The target was the bacterial NGG1p interacting factor NIF3.

Target sequence: MFKIIVFVPEDAISRVKDALFQAGAGNIGDYSHCCWQVLGKGQFLPGEHSQPAIGSRGNICEVSEYRLETVCDGSCIKSALTAMLDAHPYETPAYEVLEIKSLEHF

Starting binder sequence: QREMFSLAEIKAKLKELAEDFEKLLKYDEESGSSALAAVKLMAEAVKEGKSSQKTADMFVRKYQRKVAELKKKYLQ

Computed backbone of the complex, before any changes:
């Protein structure tokens, strides 16, 4: 069992969620489309040699974005990540995959 | 340095991307079909006003690079 964590611009959140769920993420028992999202502020400092689409070189840039979390079984994880990456507007989105345990593993 | 495509340009480029991926399906069906689906969904979102110019511009540029990669691999 895995947890997918991905950072998504506000206006792309529905498409990214739909991609994940269609690929089999977000199933917990008899519930589907399960996720958690929180709107927050991401930040980055574009380097001297960057070509930023947002912000300017040498200045901290803050952007509103969702942290989106959902679970995914190992049987679907490759398909779910592929679908999410395809739907995501960024070429290199910030995301992580965690292997998670439940009561049955203790 | 990079200026964003206008919304009119974005709509036109999403149509071009869809046509490009349709042609590439016969060479790489898995990569092409997934990309084509994503491009069509973004085109719908832009048409309905559900995507910002910034988000759609980044999406278009991402897939323009992907098309270029696939064309080099299979057509050049």
């Amino acid at each position: 069992m895995f947890k997918i964590i991905v950072f998504v611009p506000e206006d792309a959140i529905s498409r990214v969620k739909d991609a994940l769920f269609q690929a089999g993420a977000g199933n917990i028992g008899d519930y589907s489309h399960c996720c958690w999202q929180v709107l927050g502020k991401g930040q980055f400092l574009p380097g001297e040699h960057s070509q930023p689409a947002i912000g300017s070189r040498g200045n901290i840039c803050e952007v509103s974005e969702y942290r989106l979390e959902t679970v995914c079984d190992g049987s679907c994880i490759k398909s779910a990540l592929t679908a999410m990456l395809d739907a995501h507007p960024y070429e290199t989105p910030a995301y992580e995959v965690l292997e998670i345990k439940s009561l049955e593993h203790f | 340095q990079r200026e964003m495509f206008s919304l009119a340009e974005i709509k036109a480029k999403l149509k071009e991307l869809a046509e490009d991926f349709e042609k590439l399906l016969k060479y790489d069906e898995e990569s092409g079909s997934s990309a084509l689906a994503a491009v069509k969904l973004m085109a719908e979102a832009v048409k309905e006003g559900k995507s910002s110019q910034k988000t759609a511009d980044m999406f278009v540029r991402k897939y323009q690079r992907k098309v270029a990669e696939l064309k080099k691999k299979y057509l050049q």

All structures and outcomes described here were predicted by computer, and none was tested at the bench.

The first mutant combined A35T and K50E in the binder and was favored by the calculation over the starting sequence. Position 35, in helix 2, only grazed the target's D86, whether as alanine or threonine. Position 50, in the loop between helices 2 and 3, likewise stayed at the fringe of the target's D11 and R15. Elsewhere, the binder's K62 lost its hydrogen bond to the backbone of target D86, so the contacts offered no explanation for the gain. Replacing a positive charge with a negative one near an arginine could have helped, but the two mutations came together. Both were kept, and this mutant became the parent sequence.

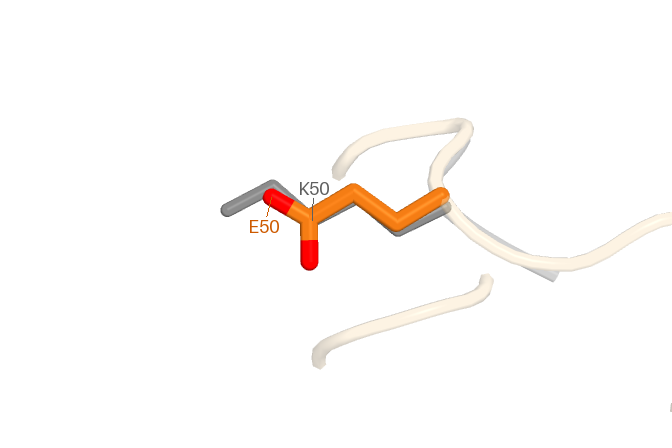
The binder's K50E mutation, with the old side chain in gray and the new one in orange; target residues are blue in close-ups, though none is near enough to be drawn here. Dashes in these pictures mark polar contacts in a single prediction; only those that persist from model to model count as bonds in the text.

K54A and R65L, both in the binder's helix 3, were strongly disfavored as a pair. In the parent sequence, K54 lay against the target's I54, and R65 formed a salt bridge with the target's E91. Alanine lacks the long aliphatic stem that lysine can lay on an isoleucine, and leucine has no charge to offer a glutamate. The mutant could not be placed reliably on the target, and either loss may have been responsible.

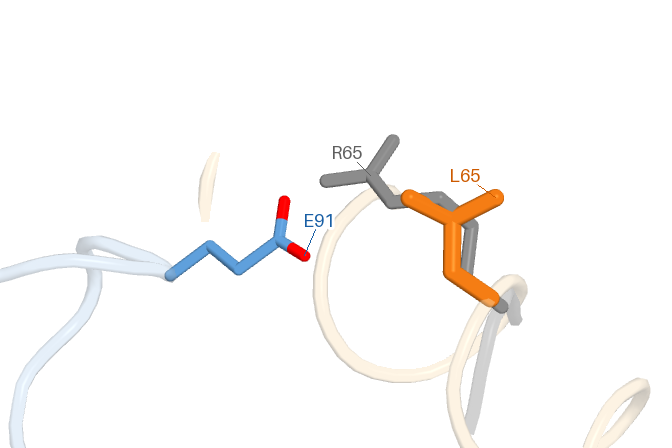
The binder's R65L mutation, shown with target residue E91.

The calculation also disfavored A37F, in helix 2 of the binder. Neither the alanine nor the phenylalanine made a persistent contact with the target, although the binder's L41 now settled against target R15. The large ring thus added hydrophobic bulk without finding a partner of its own. The contacts did not show why this was a setback, and A37 stayed.

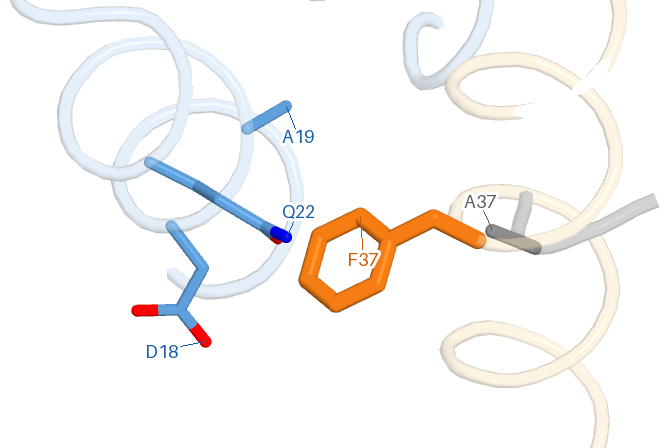
A37F in the binder, with the target's D18, A19 and Q22.

The next mutant, T35A, returned binder position 35 to alanine while keeping E50, and it was disfavored. Both residues only skimmed the target's D86, and the binder's K62 even recovered its hydrogen bond to the D86 backbone. Because this mutation stood alone, it showed that threonine contributed something in this parent sequence, though the contacts did not reveal what. It also showed that gaining a hydrogen bond need not improve a design. T35 was retained.

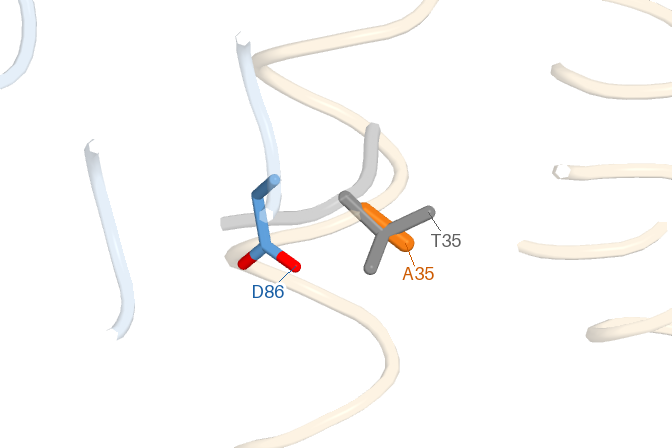
T35A in the binder, beside the target's D86.

Pairing R2A, near the binder's N-terminus, with K62M in helix 3 gave a mutant that the calculation heavily disfavored. R2 had rested on the target's A53. K62 had donated hydrogen bonds to the backbone of the target's L85 and H88 while lying against E91. With both replaced, no dependable binding mode emerged. L85 and H88 lie where a target helix ends and runs into a loop, and the exposed carbonyls at such a helix end are natural partners for an ammonium group. Methionine has much of lysine's reach but cannot donate those bonds, a plausible cause that could not be separated from the loss of R2.

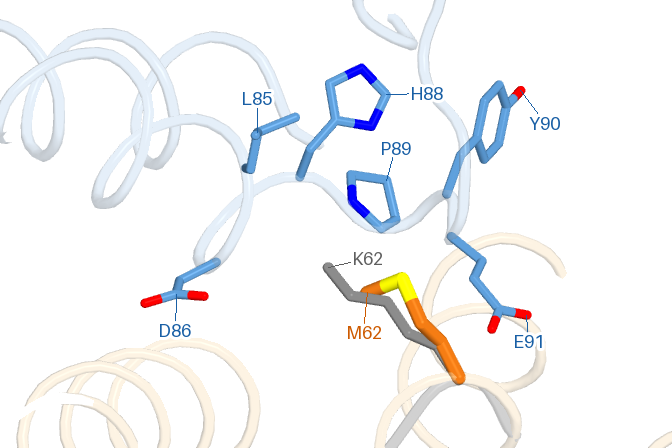
The binder's K62M mutation, overlaid on the parent sequence's pose, with target residues L85, D86, H88, P89, Y90 and E91.

K62M was then combined with T35I, and this binder too was strongly disfavored. Isoleucine kept threonine's branched shape but removed its hydroxyl at the edge of target D86, while methionine again gave up the hydrogen bonds to the target backbone. The position of the binder was again uncertain. K62M was common to both mutants, which pointed to the lysine as important, although it was never mutated alone.

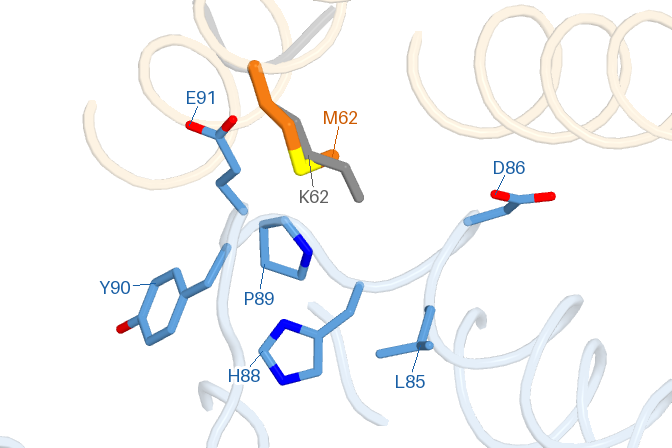
K62M from the T35I/K62M binder, superimposed on the parent sequence's pose, with target residues including L85, D86, H88 and E91.

F59H, a single mutation in the binder's helix 3, was disfavored by a wide margin. The phenylalanine had sat against the target's P89, a familiar pairing of an aromatic ring with proline's nonpolar one. With histidine, the calculation found no convincing arrangement of the two proteins. Histidine is also aromatic, but it is smaller and much more polar, so this site appeared to need a hydrophobic side chain more than it needed a ring.

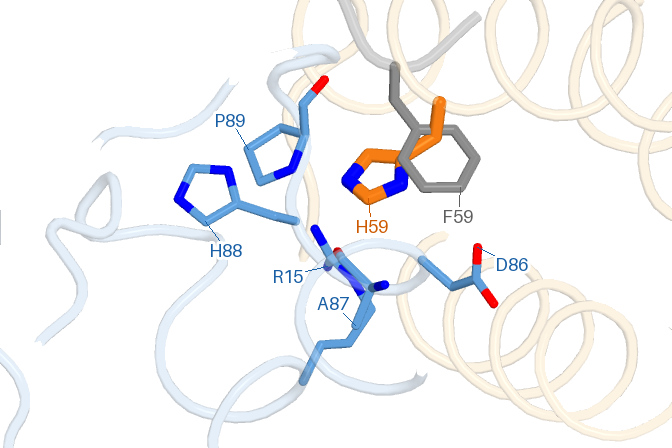
F59H in the binder, with the target's R15, D86, A87, H88 and P89.

A mutant carrying S51N in the binder's loop and R65K in helix 3 was sharply disfavored as well. S51 had made only glancing contact with the target's D11 and R15, whereas R65 had been paired with target E91. No trustworthy complex was obtained from which to read new contacts. Both mutations look conservative, but lysine is shorter than arginine and lacks the flat guanidinium group that suits a carboxylate, and asparagine needs more room than serine. Which difference mattered remained open.

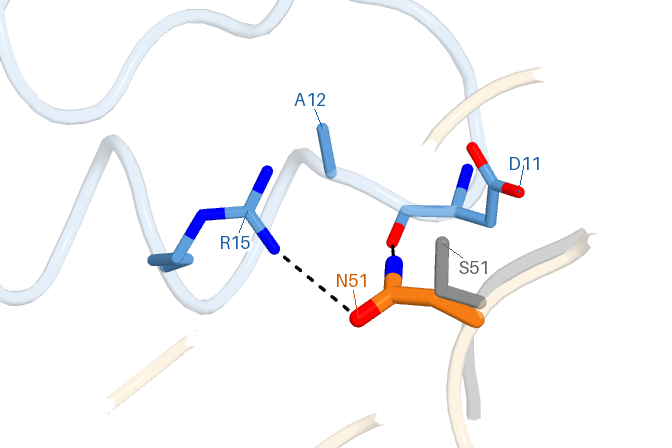
The binder's S51N mutation, with target residues D11, A12 and R15.

The calculation strongly disfavored F59K together with R65A. These helix 3 mutations put a charge where the binder had covered the target's P89 and removed the side chain that had reached target E91. The binder no longer took up a well-defined position. That agreed with the result for histidine at position 59, though here the loss of the salt bridge could have contributed too.

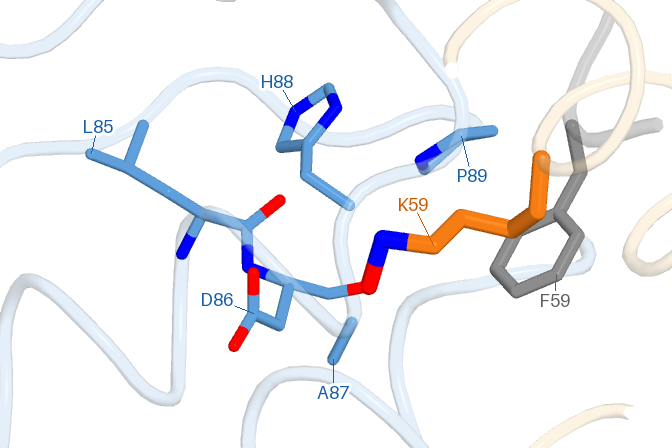
F59K in the binder, with the target segment from L85 to P89.

T55N, early in the binder's helix 3, was enough by itself to be heavily disfavored. Threonine had done two jobs, hydrogen bonding to the target's D11 and fitting against both D11 and P89. Asparagine can also form hydrogen bonds, but its polar group lies farther from the backbone and it has no methyl group. The mutant's placement was too uncertain to interpret, so I could only infer that the site depended on threonine's particular shape as well as its polarity.

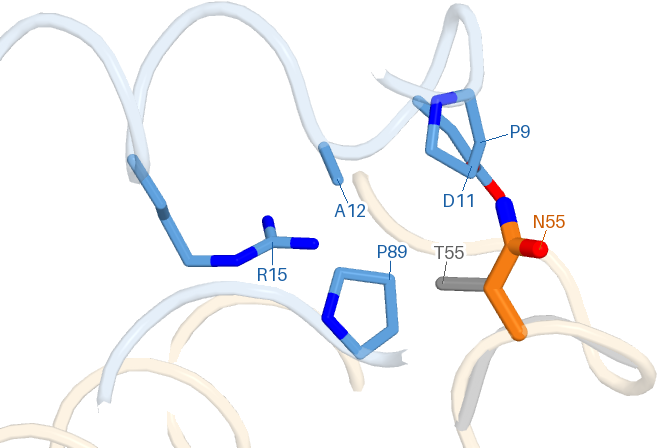
The binder's T55N mutation, laid onto the parent sequence's pose, with target residues P9, D11, A12, R15 and P89.

In helix 2 of the binder, M42R was strongly disfavored by the calculation. Methionine had lain along the target's R15, and with arginine in its place no reliable complex was predicted. The simplest reading was electrostatic: the mutation set a positive charge beside a target residue that already carried one.

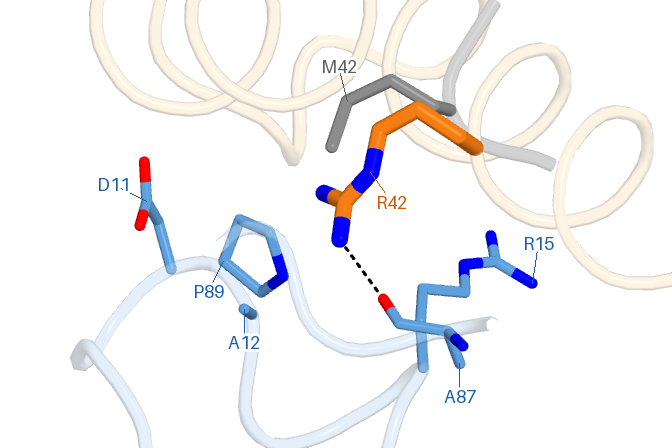
M42R in the binder, with the target's D11, A12, R15, A87 and P89.

The neighboring helix 3 mutations K62R and Y63L were disfavored together. R62 kept the lysine's hydrogen bonds to the backbone of target L85 and H88, added one to the backbone of D86, and lay against D86 and E91. Y63 had leaned on target D86 and hydrogen bonded to its backbone, whereas L63 made no lasting contact. Helix 2 gained interactions, with the binder's T35 hydrogen bonding to target D86, A38 meeting target A87 and L41 meeting target R15. Arginine therefore seemed able to serve the helix end, but the added contacts did not translate into a better result, and neither mutation was kept.

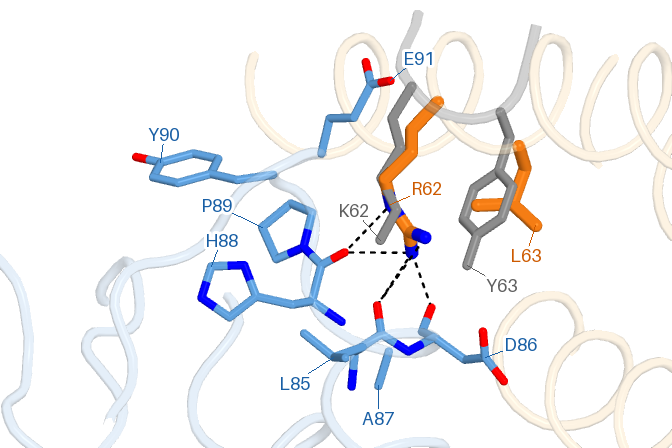
The binder's K62R and Y63L mutations, with the target segment from L85 to E91.

Another helix 3 pair, F59M and R65H, was also disfavored. M59 preserved the contact with the target's P89 and spread onto A87 and H88, while H65 had no stable interaction to replace the salt bridge with target E91. The rest of the interface shifted. The binder's L41 came against target R15, D18 and A19, but its A45, T55 and M58 lost their packing against target R15, P89 and I54, respectively. The setback was smaller than for the mutants with histidine or lysine at position 59, consistent with a preference for nonpolar side chains there, although its cost could not be divided between the two mutations.

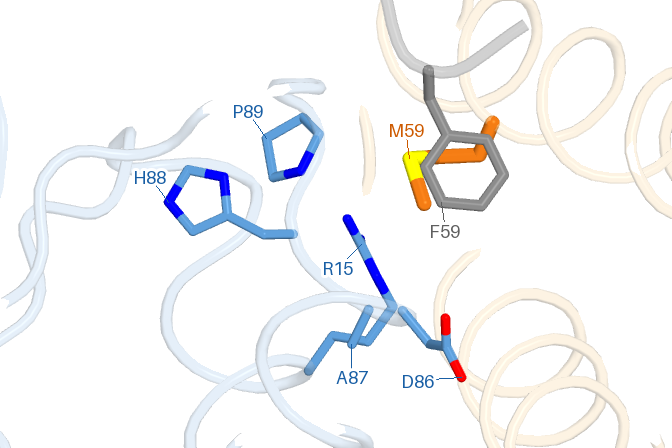
F59M in the binder, with target residues R15, D86, A87, H88 and P89.

M42E, in the binder's helix 2, was favored by the calculation. Where methionine had simply rested against the target's R15, glutamate formed a salt bridge with it. The binder's E50, present since the first mutant, now formed a salt bridge with R15 too, and K62 regained its hydrogen bond to the backbone of target D86. Set beside M42R, this made a good case for charge complementarity, since opposite charges at one position had given opposite outcomes. E42 was carried into the new parent sequence.

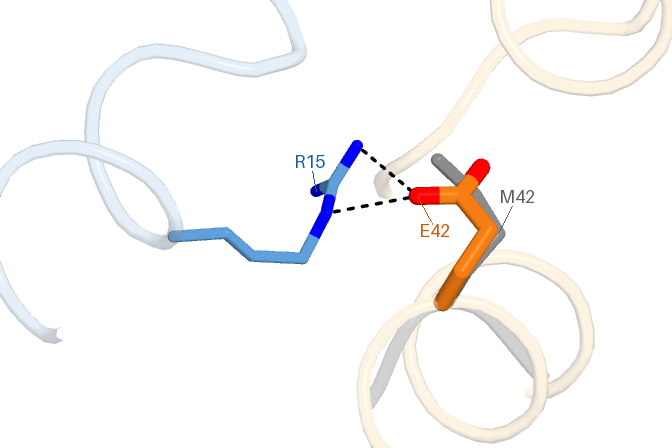
The binder's M42E mutation, with the target's R15.

Against that parent sequence, the calculation disfavored L41V in helix 2 combined with T55I in helix 3. V41 made closer contact with the target's R15 than leucine had. I55 still fitted against target D11 and P89 but, having no hydroxyl, lost the hydrogen bond to D11. Elsewhere, the binder's T35 gained a hydrogen bond to target D86, and F59 reached target R15 and A87. In exchange, the binder's R2 left target A53, A45 left target R15, and the salt bridge from E50 broke. Extra packing apparently did not make up for the lost polar interactions, though neither mutation was tested separately.

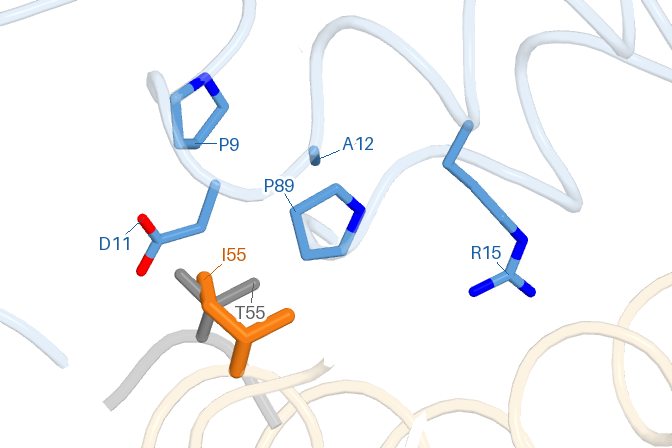
T55I in the binder, with the target's P9, D11, A12, R15 and P89.

T35A in helix 2 was next paired with Y63M in helix 3, and the calculation favored this mutant. A35 now hydrogen bonded to the target's D86 through its backbone. M63 gave up the tyrosine's hydrogen bond and only brushed D86, but the binder's K66 formed a salt bridge with that aspartate. The binder's A38 and F59 both closed onto target A87, while R2 lost its contact with target A53. A slimmer, more flexible residue at position 63 may have let the two helices settle differently around D86. T35A alone had been disfavored in an earlier parent sequence, so its effect may have depended on context, or Y63M may have outweighed it. Both mutations entered the parent sequence.

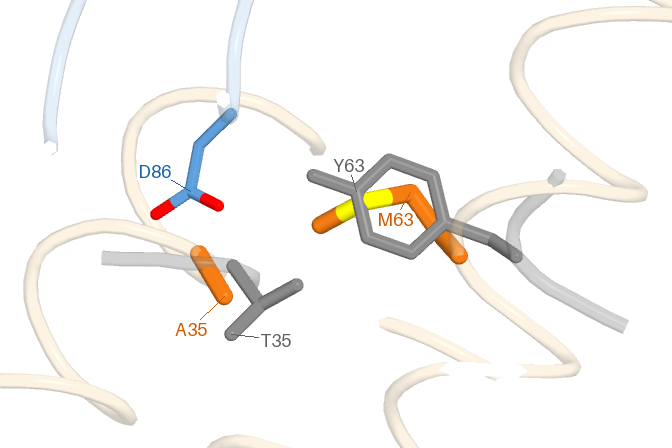
The binder's Y63M and T35A mutations, with target residue D86.

Reversing the charge at binder position 42 with E42K was strongly disfavored. Glutamate had both lain against the target's R15 and formed a salt bridge with it, whereas lysine found no consistent partner on the target. The binder's S51 also lost its hydrogen bond to R15. Lysine thus echoed arginine at this position, supporting the inference that R15 repelled a positive side chain, tolerated neutral methionine and attracted glutamate. E42 remained.

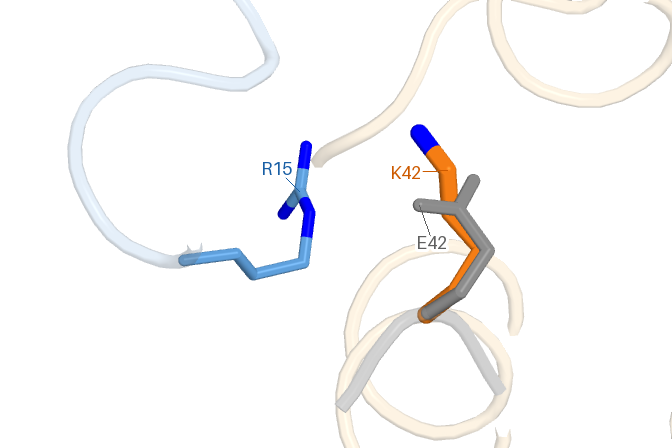
E42K in the binder, shown with the target's R15.

With T55A in helix 3, the binder was again heavily disfavored by the calculation. Alanine still touched the target's D11, but it could not hydrogen bond through its side chain and no longer reached target P89. The effects spread into the binder's loop, where S52 traded its backbone hydrogen bond to D11 for simple packing and E50 lost its salt bridge with target R15. The binder's L41 also moved from target R15 to A19. Taken with the asparagine and isoleucine mutants, this suggested that threonine's hydroxyl and compact branched shape together held this end of the interface in register. T55 was kept.

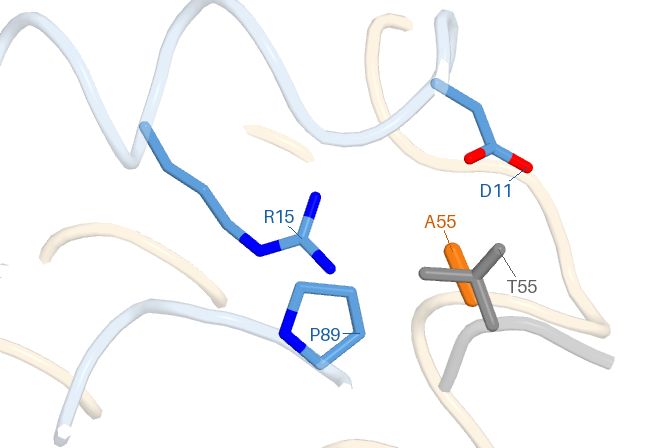
The binder's T55A mutation, with target residues D11, R15 and P89.

The best design overall was therefore the one produced by T35A with Y63M. Since position 35 had returned to alanine, it differed from the starting binder only by M42E, K50E and Y63M. The calculation favored it greatly over the start, and its interface was predicted with confidence.

Final binder sequence: QREMFSLAEIKAKLKELAEDFEKLLKYDEESGSSALAAVKLEAEAVKEGESSQKTADMFVRKMQRKVAELKKKYLQ

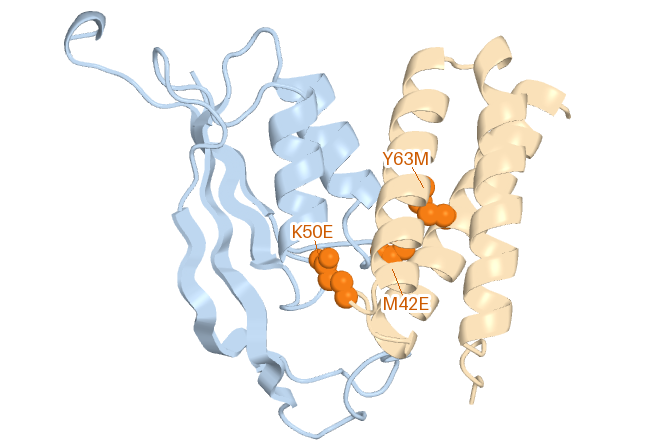
The whole final complex, with the target in pale blue, the binder in pale orange and the side chains that differ from the start as orange spheres.

For this target, the predictions favored a binder with a small nonpolar center flanked by well-matched polar groups. At the center, the binder's F59 covered target A87 and P89, M58 lay against target I54 and Y90, and the small A38 fitted against target D86 and A87. On one flank, target R15 was best served by acidic side chains at binder positions 42 and 50, supported by a hydrogen bond from S51 and packing from L41 and A45. The nearby target D11 was matched by small hydroxyl-bearing residues, the binder's S52 and especially T55.

On the other flank, the predictions favored a long, positively charged hydrogen bond donor at binder position 62, facing the backbone of target L85, D86 and H88. They also favored arginine at position 65 opposite target E91, although the evidence for both positions came only from double mutants. Target D86 was further held by the binder's S34, the backbone of A35 and the charge of K66, with no need for tyrosine at position 63. The clearest things to avoid in the binder were a positive charge at 42, a polar residue at 59 and loss of the threonine at 55, with a smaller penalty for a bulky ring at 37. Several disfavored mutants gained contacts, so the predictions appeared to reward suitable chemistry at these few positions more than added contact in general.